# Side-chain edits in a minibinder against a GAF domain-containing protein

The surface covered by the binder, on a GAF domain-containing protein, comprised exposed strands, neighbouring helices and loops, and the C-terminal tail. It offered aromatic and aliphatic side chains for packing, interspersed with charged residues and backbone groups available for hydrogen bonding. All structures and changes in binding described here came from computation, not experiment.

Target sequence: MSKNKYEEVLMKIEKTLKEEKNAWKKLERVCELLREIPHYQWVGFYLVRGEELVLGPFSGEPTEHVRIPFGLGVCGRAAKEKRILVVQDVSKESNYLACSPKVKSEIVLPVFKEGEIIGELDIDSHYLSPFSDEDVSFLEVVAREVSDILYSIWRELHGWGKTSNL

Starting minibinder, 87 residues: MSFLERLAESPFFFFADDRGALLQVQQDSEGDIVIAVSARSRRDRRRLRRLLFRFVRRNFGLSPREIRELLLRGGNRAPNVLILVIR

In the starting model, Phe12, Phe14 and Phe15 of the binder's first strand covered a hydrophobic region that included target Trp24, Leu157, Trp160 and Leu166. The second strand crossed target Val54, while later strands and loops met target Glu64, Val66 and Arg67. Each variant was made from, and compared with, the best design so far, termed the baseline.

## 1. A8Y and A21Q

The variant carrying A8Y and A21Q ranked worse than the starting design. Binder Ala8, in the first helix, had made no persistent target contact, and Ala21, in the second strand, had only grazed target Arg67. Both edits added bulk, but the variant could not be placed reliably, leaving the cause unresolved.

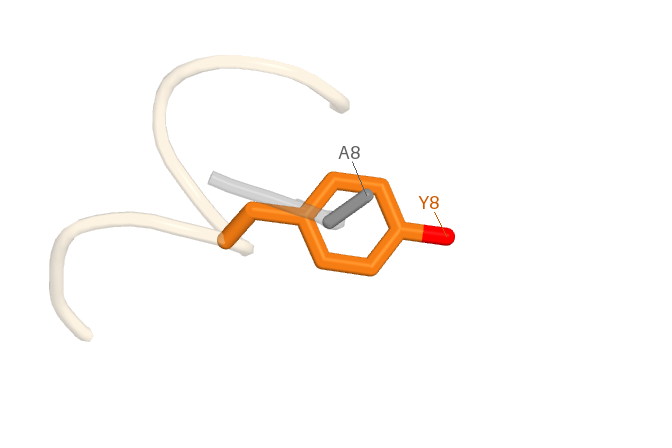
The A8Y site, with the old side chain gray and the new one orange; target residues, blue in other close-ups, are too distant to appear. Dashes in these pictures mark polar contacts in a single prediction; only those that persist from model to model count as bonds in the text.

## 2. Q24L and S38D

Together, Q24L and S38D gave a far poorer predicted binder. Gln24, in the binder's second strand, had rested on target Val54 and hydrogen-bonded to the Leu55 backbone, while third-strand Ser38 had made a backbone hydrogen bond with target Arg67. No dependable complex emerged. Leucine cannot reproduce an amide's hydrogen bond, and aspartate may have fitted poorly despite the nearby positive charge.

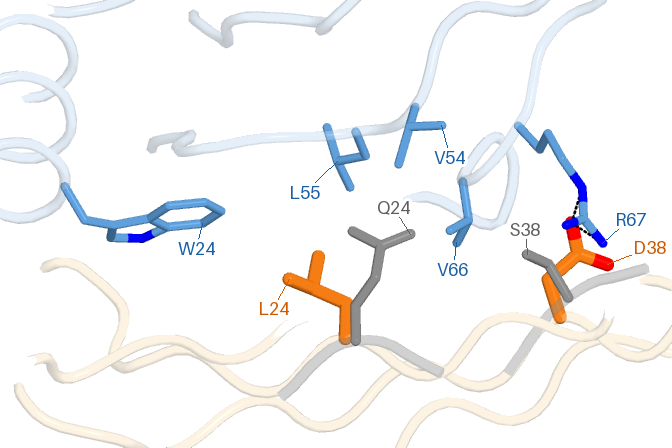
Q24L and S38D with target Trp24, Val54, Leu55, Val66 and Arg67.

## 3. D28N

The predicted effect of D28N was positive, and this variant became the baseline. At this second-strand position, aspartate and asparagine alike made only marginal contact with target Glu28. Since the edit preserved size while removing a negative charge, relief of electrostatic repulsion was a plausible explanation.

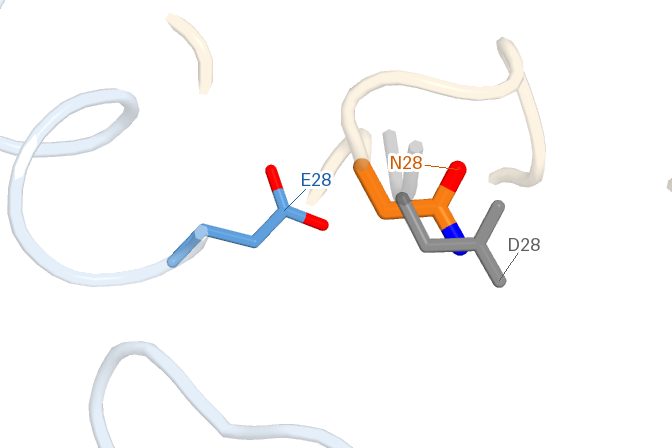
D28N beside target Glu28.

## 4. S38V and R77F

With S38V and R77F, the design came out far behind in the prediction. Binder Ser38 had lain against target Arg67, and loop residue Arg77 had formed a backbone hydrogen bond with target Glu64. The new binding arrangement was uncertain. A branched valine may have crowded the first site, or phenylalanine may have suited the acidic second site poorly.

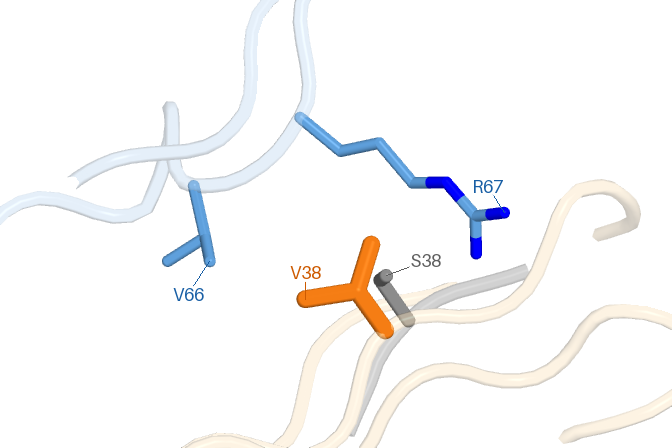
S38V with target Val66 and Arg67.

## 5. F12I and L51R

The combination of F12I and L51R ranked far worse. Binder Phe12 had contacted target Trp24, Ile153, Glu156 and Lys162, and Leu51, in the second helix, had met target Leu166. Neither replacement kept a persistent contact. Binder Phe13 now reached target Trp24 and Leu157, but Phe14 lost Leu157, and Phe15 and Leu23 lost Leu166, suggesting a broad rearrangement of the hydrophobic interface.

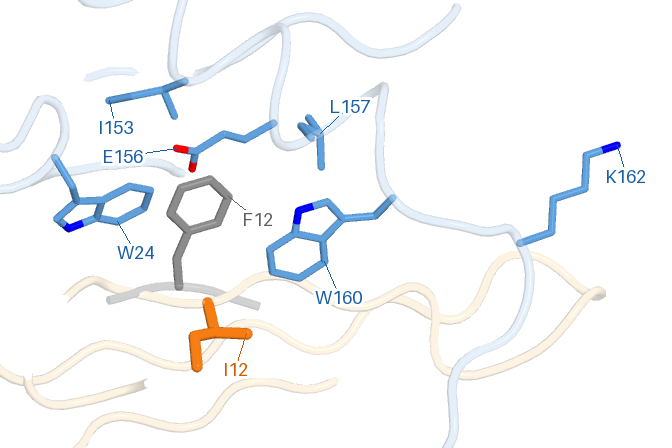
F12I among target Trp24, Ile153, Glu156, Leu157, Trp160 and Lys162.

## 6. L23N and A39V

L23N with A39V had a strongly negative predicted effect. In the baseline, second-strand Leu23 had packed against target Leu166, and loop residue Ala39 had brushed target Arg67. Exchanging leucine for a polar amide may have weakened hydrophobic packing, although no trustworthy complex was available to support this reading.

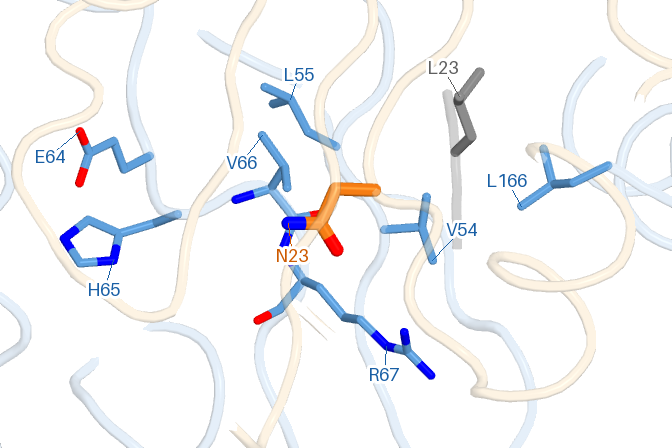
L23N, superimposed on the baseline pose, with target residues including Val54, Arg67 and Leu166.

## 7. R77L and L82Y

The R77L and L82Y variant was a poorer predicted binder. Binder Leu77 lay against target Glu64 without arginine's backbone hydrogen bond, and its neighbours Asn76 and Ala78 also lost theirs to Glu64. Fourth-strand position 82 had no lasting target contact before or after. A new backbone bond between binder Ala16 and target Thr163 apparently did not compensate for the disturbed loop.

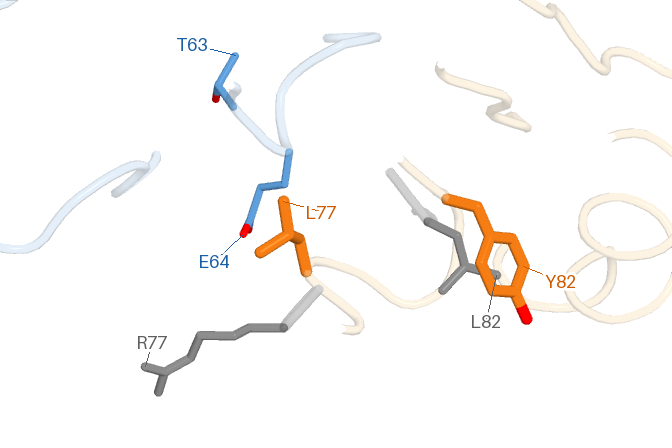
R77L and L82Y with target Thr63 and Glu64.

## 8. L22S and A78Q

Introducing L22S and A78Q put the design far behind in the prediction. Second-strand Leu22 had covered target Val54, while loop residue Ala78 had engaged target Glu64 through packing and a backbone hydrogen bond. Serine would supply much less nonpolar surface, but the variant's placement was unreliable and the edits' contributions could not be separated.

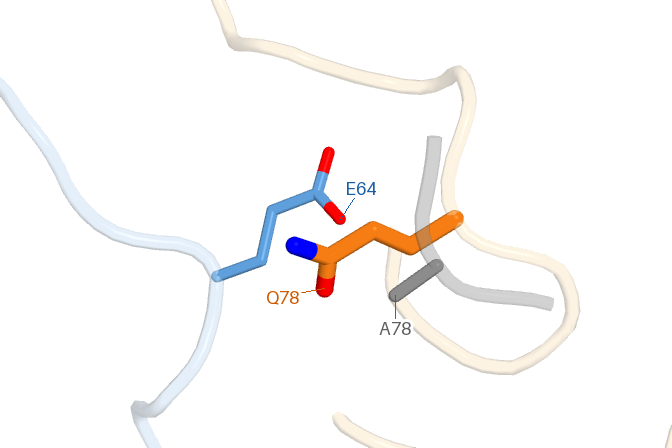
A78Q, superimposed on the baseline pose, beside target Glu64.

## 9. S10I and F12L

S10I combined with F12L ranked worse. Loop residue Ser10 had hydrogen-bonded to target Lys162, whereas isoleucine, lacking a hydroxyl, merely grazed target Asn22. Binder Leu12 retained target Trp24 but not Ile153, Glu156 or Lys162, and binder Leu23 lost target Leu166. Either the missing hydrogen bond or the reduced packing could have contributed.

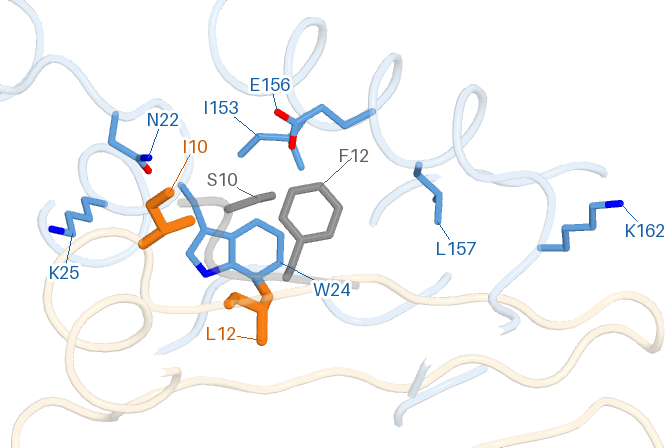
S10I and F12L with target residues including Asn22, Trp24, Ile153, Glu156 and Lys162.

## 10. F12M

F12M alone had a negative predicted effect. Methionine settled against target Trp160, abandoning phenylalanine's partners, while binder Phe13 took up target Trp24 and Val54. Binder Phe14 and Phe15 lost target Leu157 and Leu166, respectively. This isolated edit suggested that hydrophobicity was insufficient at position 12, and that a flat, rigid ring helped to position the first strand.

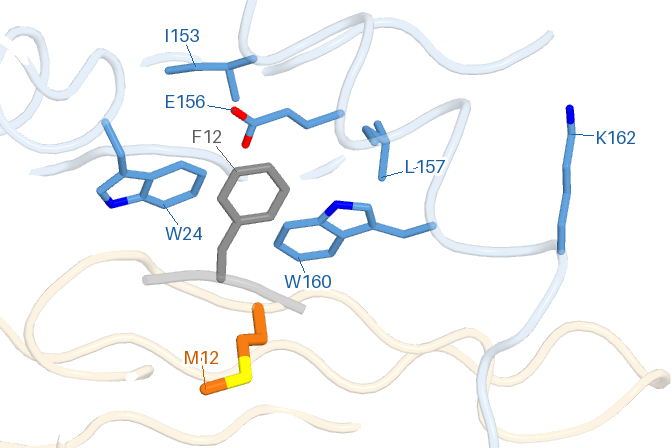
F12M with target residues including Trp24, Leu157 and Trp160.

## 11. F14R and N76G

A far poorer predicted binder resulted from F14R and N76G. First-strand Phe14 had covered target Val54 and Leu157, and loop residue Asn76 had made a backbone hydrogen bond with target Glu64. The complex could not be modelled with confidence. Arginine plausibly introduced charge into a nonpolar patch, while glycine may have loosened the loop.

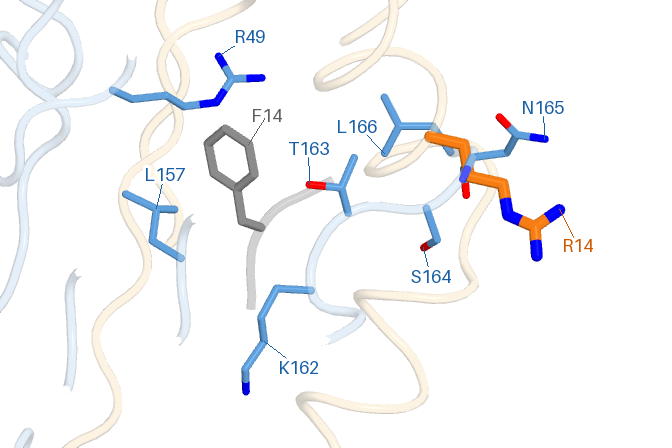
F14R, superimposed on the baseline pose, with target Arg49, Leu157 and Lys162 through Leu166.

## 12. A16E and L22I

The variant carrying A16E and L22I ranked far better and became the baseline. First-strand Ala16 had shared a backbone hydrogen bond with target Ser164; glutamate instead formed a salt bridge with target Arg49. At binder position 22, packing moved from target Val54 to Arg67.

Elsewhere, binder Phe15 gained target Thr163, Gln26 hydrogen-bonded to the target Gly56 backbone, and binder Phe55 replaced Leu23 and Leu51 against target Leu166. Charge pairing and isoleucine's preference for strands were both plausible contributors, but neither edit was tested alone.

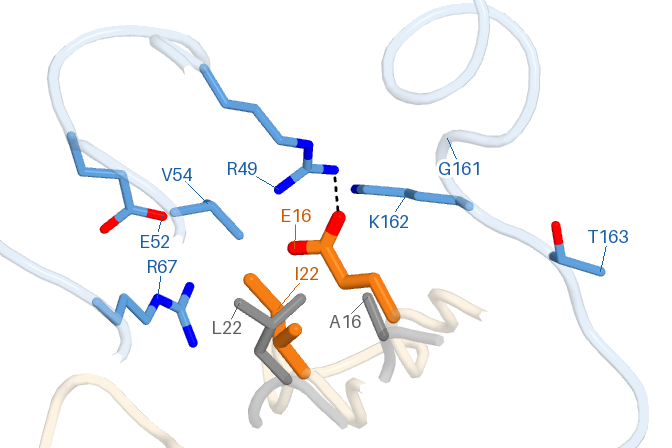
A16E and L22I with target residues including Arg49, Val54, Arg67 and Thr163.

## 13. E9M and R77D

With E9M and R77D, the design came out behind in the prediction. Position 9, in the binder's first helix, remained in only glancing contact with target Asn22. Binder Asp77 lost the backbone hydrogen bond to target Glu64 and scarcely reached that residue, consistent with repulsion between carboxylates.

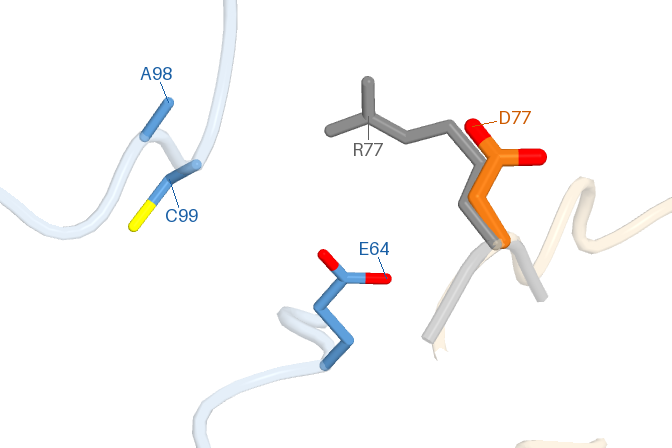
R77D with target Glu64, Ala98 and Cys99.

## 14. Q24L and Q26R

The predicted effect of Q24L with Q26R was strongly negative. Both second-strand positions kept their packing, Leu24 on target Val54 and Arg26 on target Trp24 and Phe58, but the glutamines' hydrogen bonds to the target backbone at Leu55 and Gly56 disappeared. Binder Ser29, Val34 and Ser38 also lost contacts. A new salt bridge from Arg26 to target Glu28 seemingly could not offset these losses.

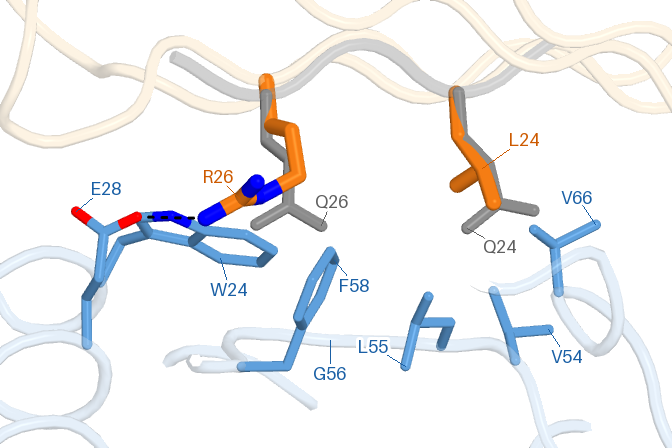
Q24L and Q26R with target residues including Trp24, Glu28, Leu55, Gly56 and Phe58.

## 15. V34L and A78R

V34L and A78R produced a better predicted binder, and both were carried forward. In the third strand, Val34 had touched target Pro62, whereas the longer leucine reached target Phe58. Binder Arg78 kept the backbone hydrogen bond to target Glu64, packed along Glu64 and His65, and hydrogen-bonded to His65. Binder Ser29 also gained a hydrogen bond to target Glu28. Greater reach at either edited position could have explained the gain.

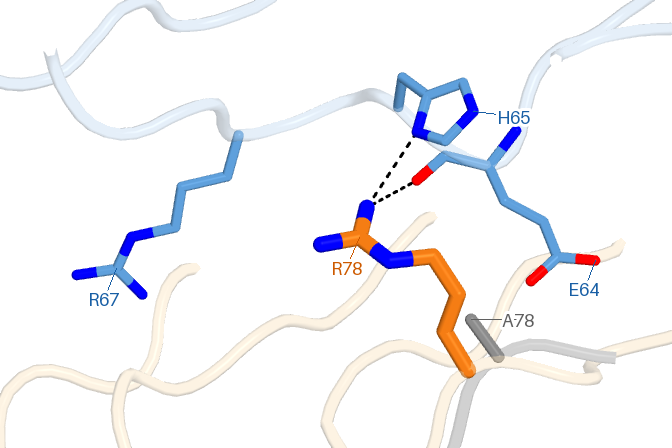
A78R with target Glu64, His65 and Arg67.

## 16. F12Y and F15M

The F12Y and F15M variant ranked about level with the baseline, which was retained. Binder Tyr12 kept target Trp24 but lost Glu156 and Trp160, while Met15 kept target Leu166 but lost Lys162 and Thr163. Binder Phe55 also left Leu166. The reduced contacts did not explain the unchanged ranking, though retaining an aromatic ring at position 12 may have helped.

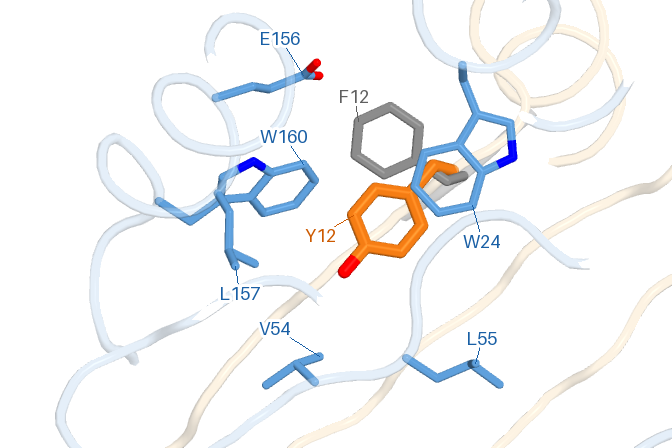
F12Y with target residues including Trp24, Glu156 and Trp160.

## 17. L51I

L51I had an essentially neutral predicted effect and was not adopted. By this stage, Leu51 in the binder's second helix only skimmed target Leu166, and isoleucine made no persistent target contact, although binder Gln24 gained target Val66. A conservative exchange at the periphery probably had little to disturb.

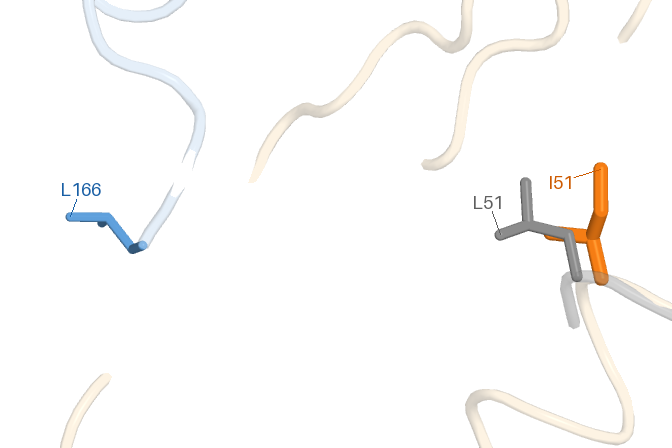
L51I near target Leu166.

## The final design and the target's preferences

The best design was variant 15, which carried A16E, L22I, D28N, V34L and A78R. It ranked far better than the starting design, and its interface was predicted with confidence.

Final sequence: MSFLERLAESPFFFFEDDRGAILQVQQNSEGDILIAVSARSRRDRRRLRRLLFRFVRRNFGLSPREIRELLLRGGNRRPNVLILVIR

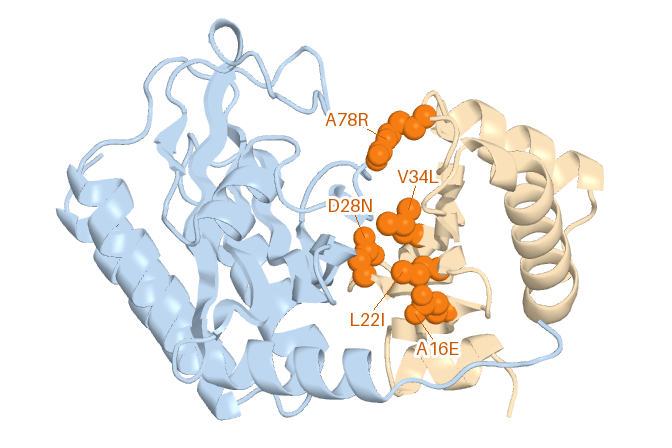
The final complex, with the target pale blue, the binder pale orange and side chains differing from the start shown as orange spheres.

The predictions favored an aromatic first strand, with a ring at binder position 12 against target Trp24, and Phe14 over target Val54 and Leu157. Tyrosine at 12 and methionine at 15 were tolerated together. Nonpolar Ile22 and Leu34 extended the packing to target Arg67 and Phe58.

Among polar binder residues, the predictions favored glutamines at 24 and 26 for bonding to the target backbone, neutral asparagine at 28 near target Glu28, and a small serine at 38 beside target Arg67. They also favored glutamate at 16 opposite target Arg49, and an Asn76–Arg77–Arg78 loop making backbone hydrogen bonds to target Glu64. Apart from those at positions 12 and 28, these preferences were inferred from paired edits.

On the same evidence, the changes to avoid were nonaromatic residues at 12, charged or polar residues at 14, 22 and 23, hydrophobic or acidic replacements at 77, and loss of the glutamines' hydrogen bonds to the target backbone, even in exchange for a salt bridge.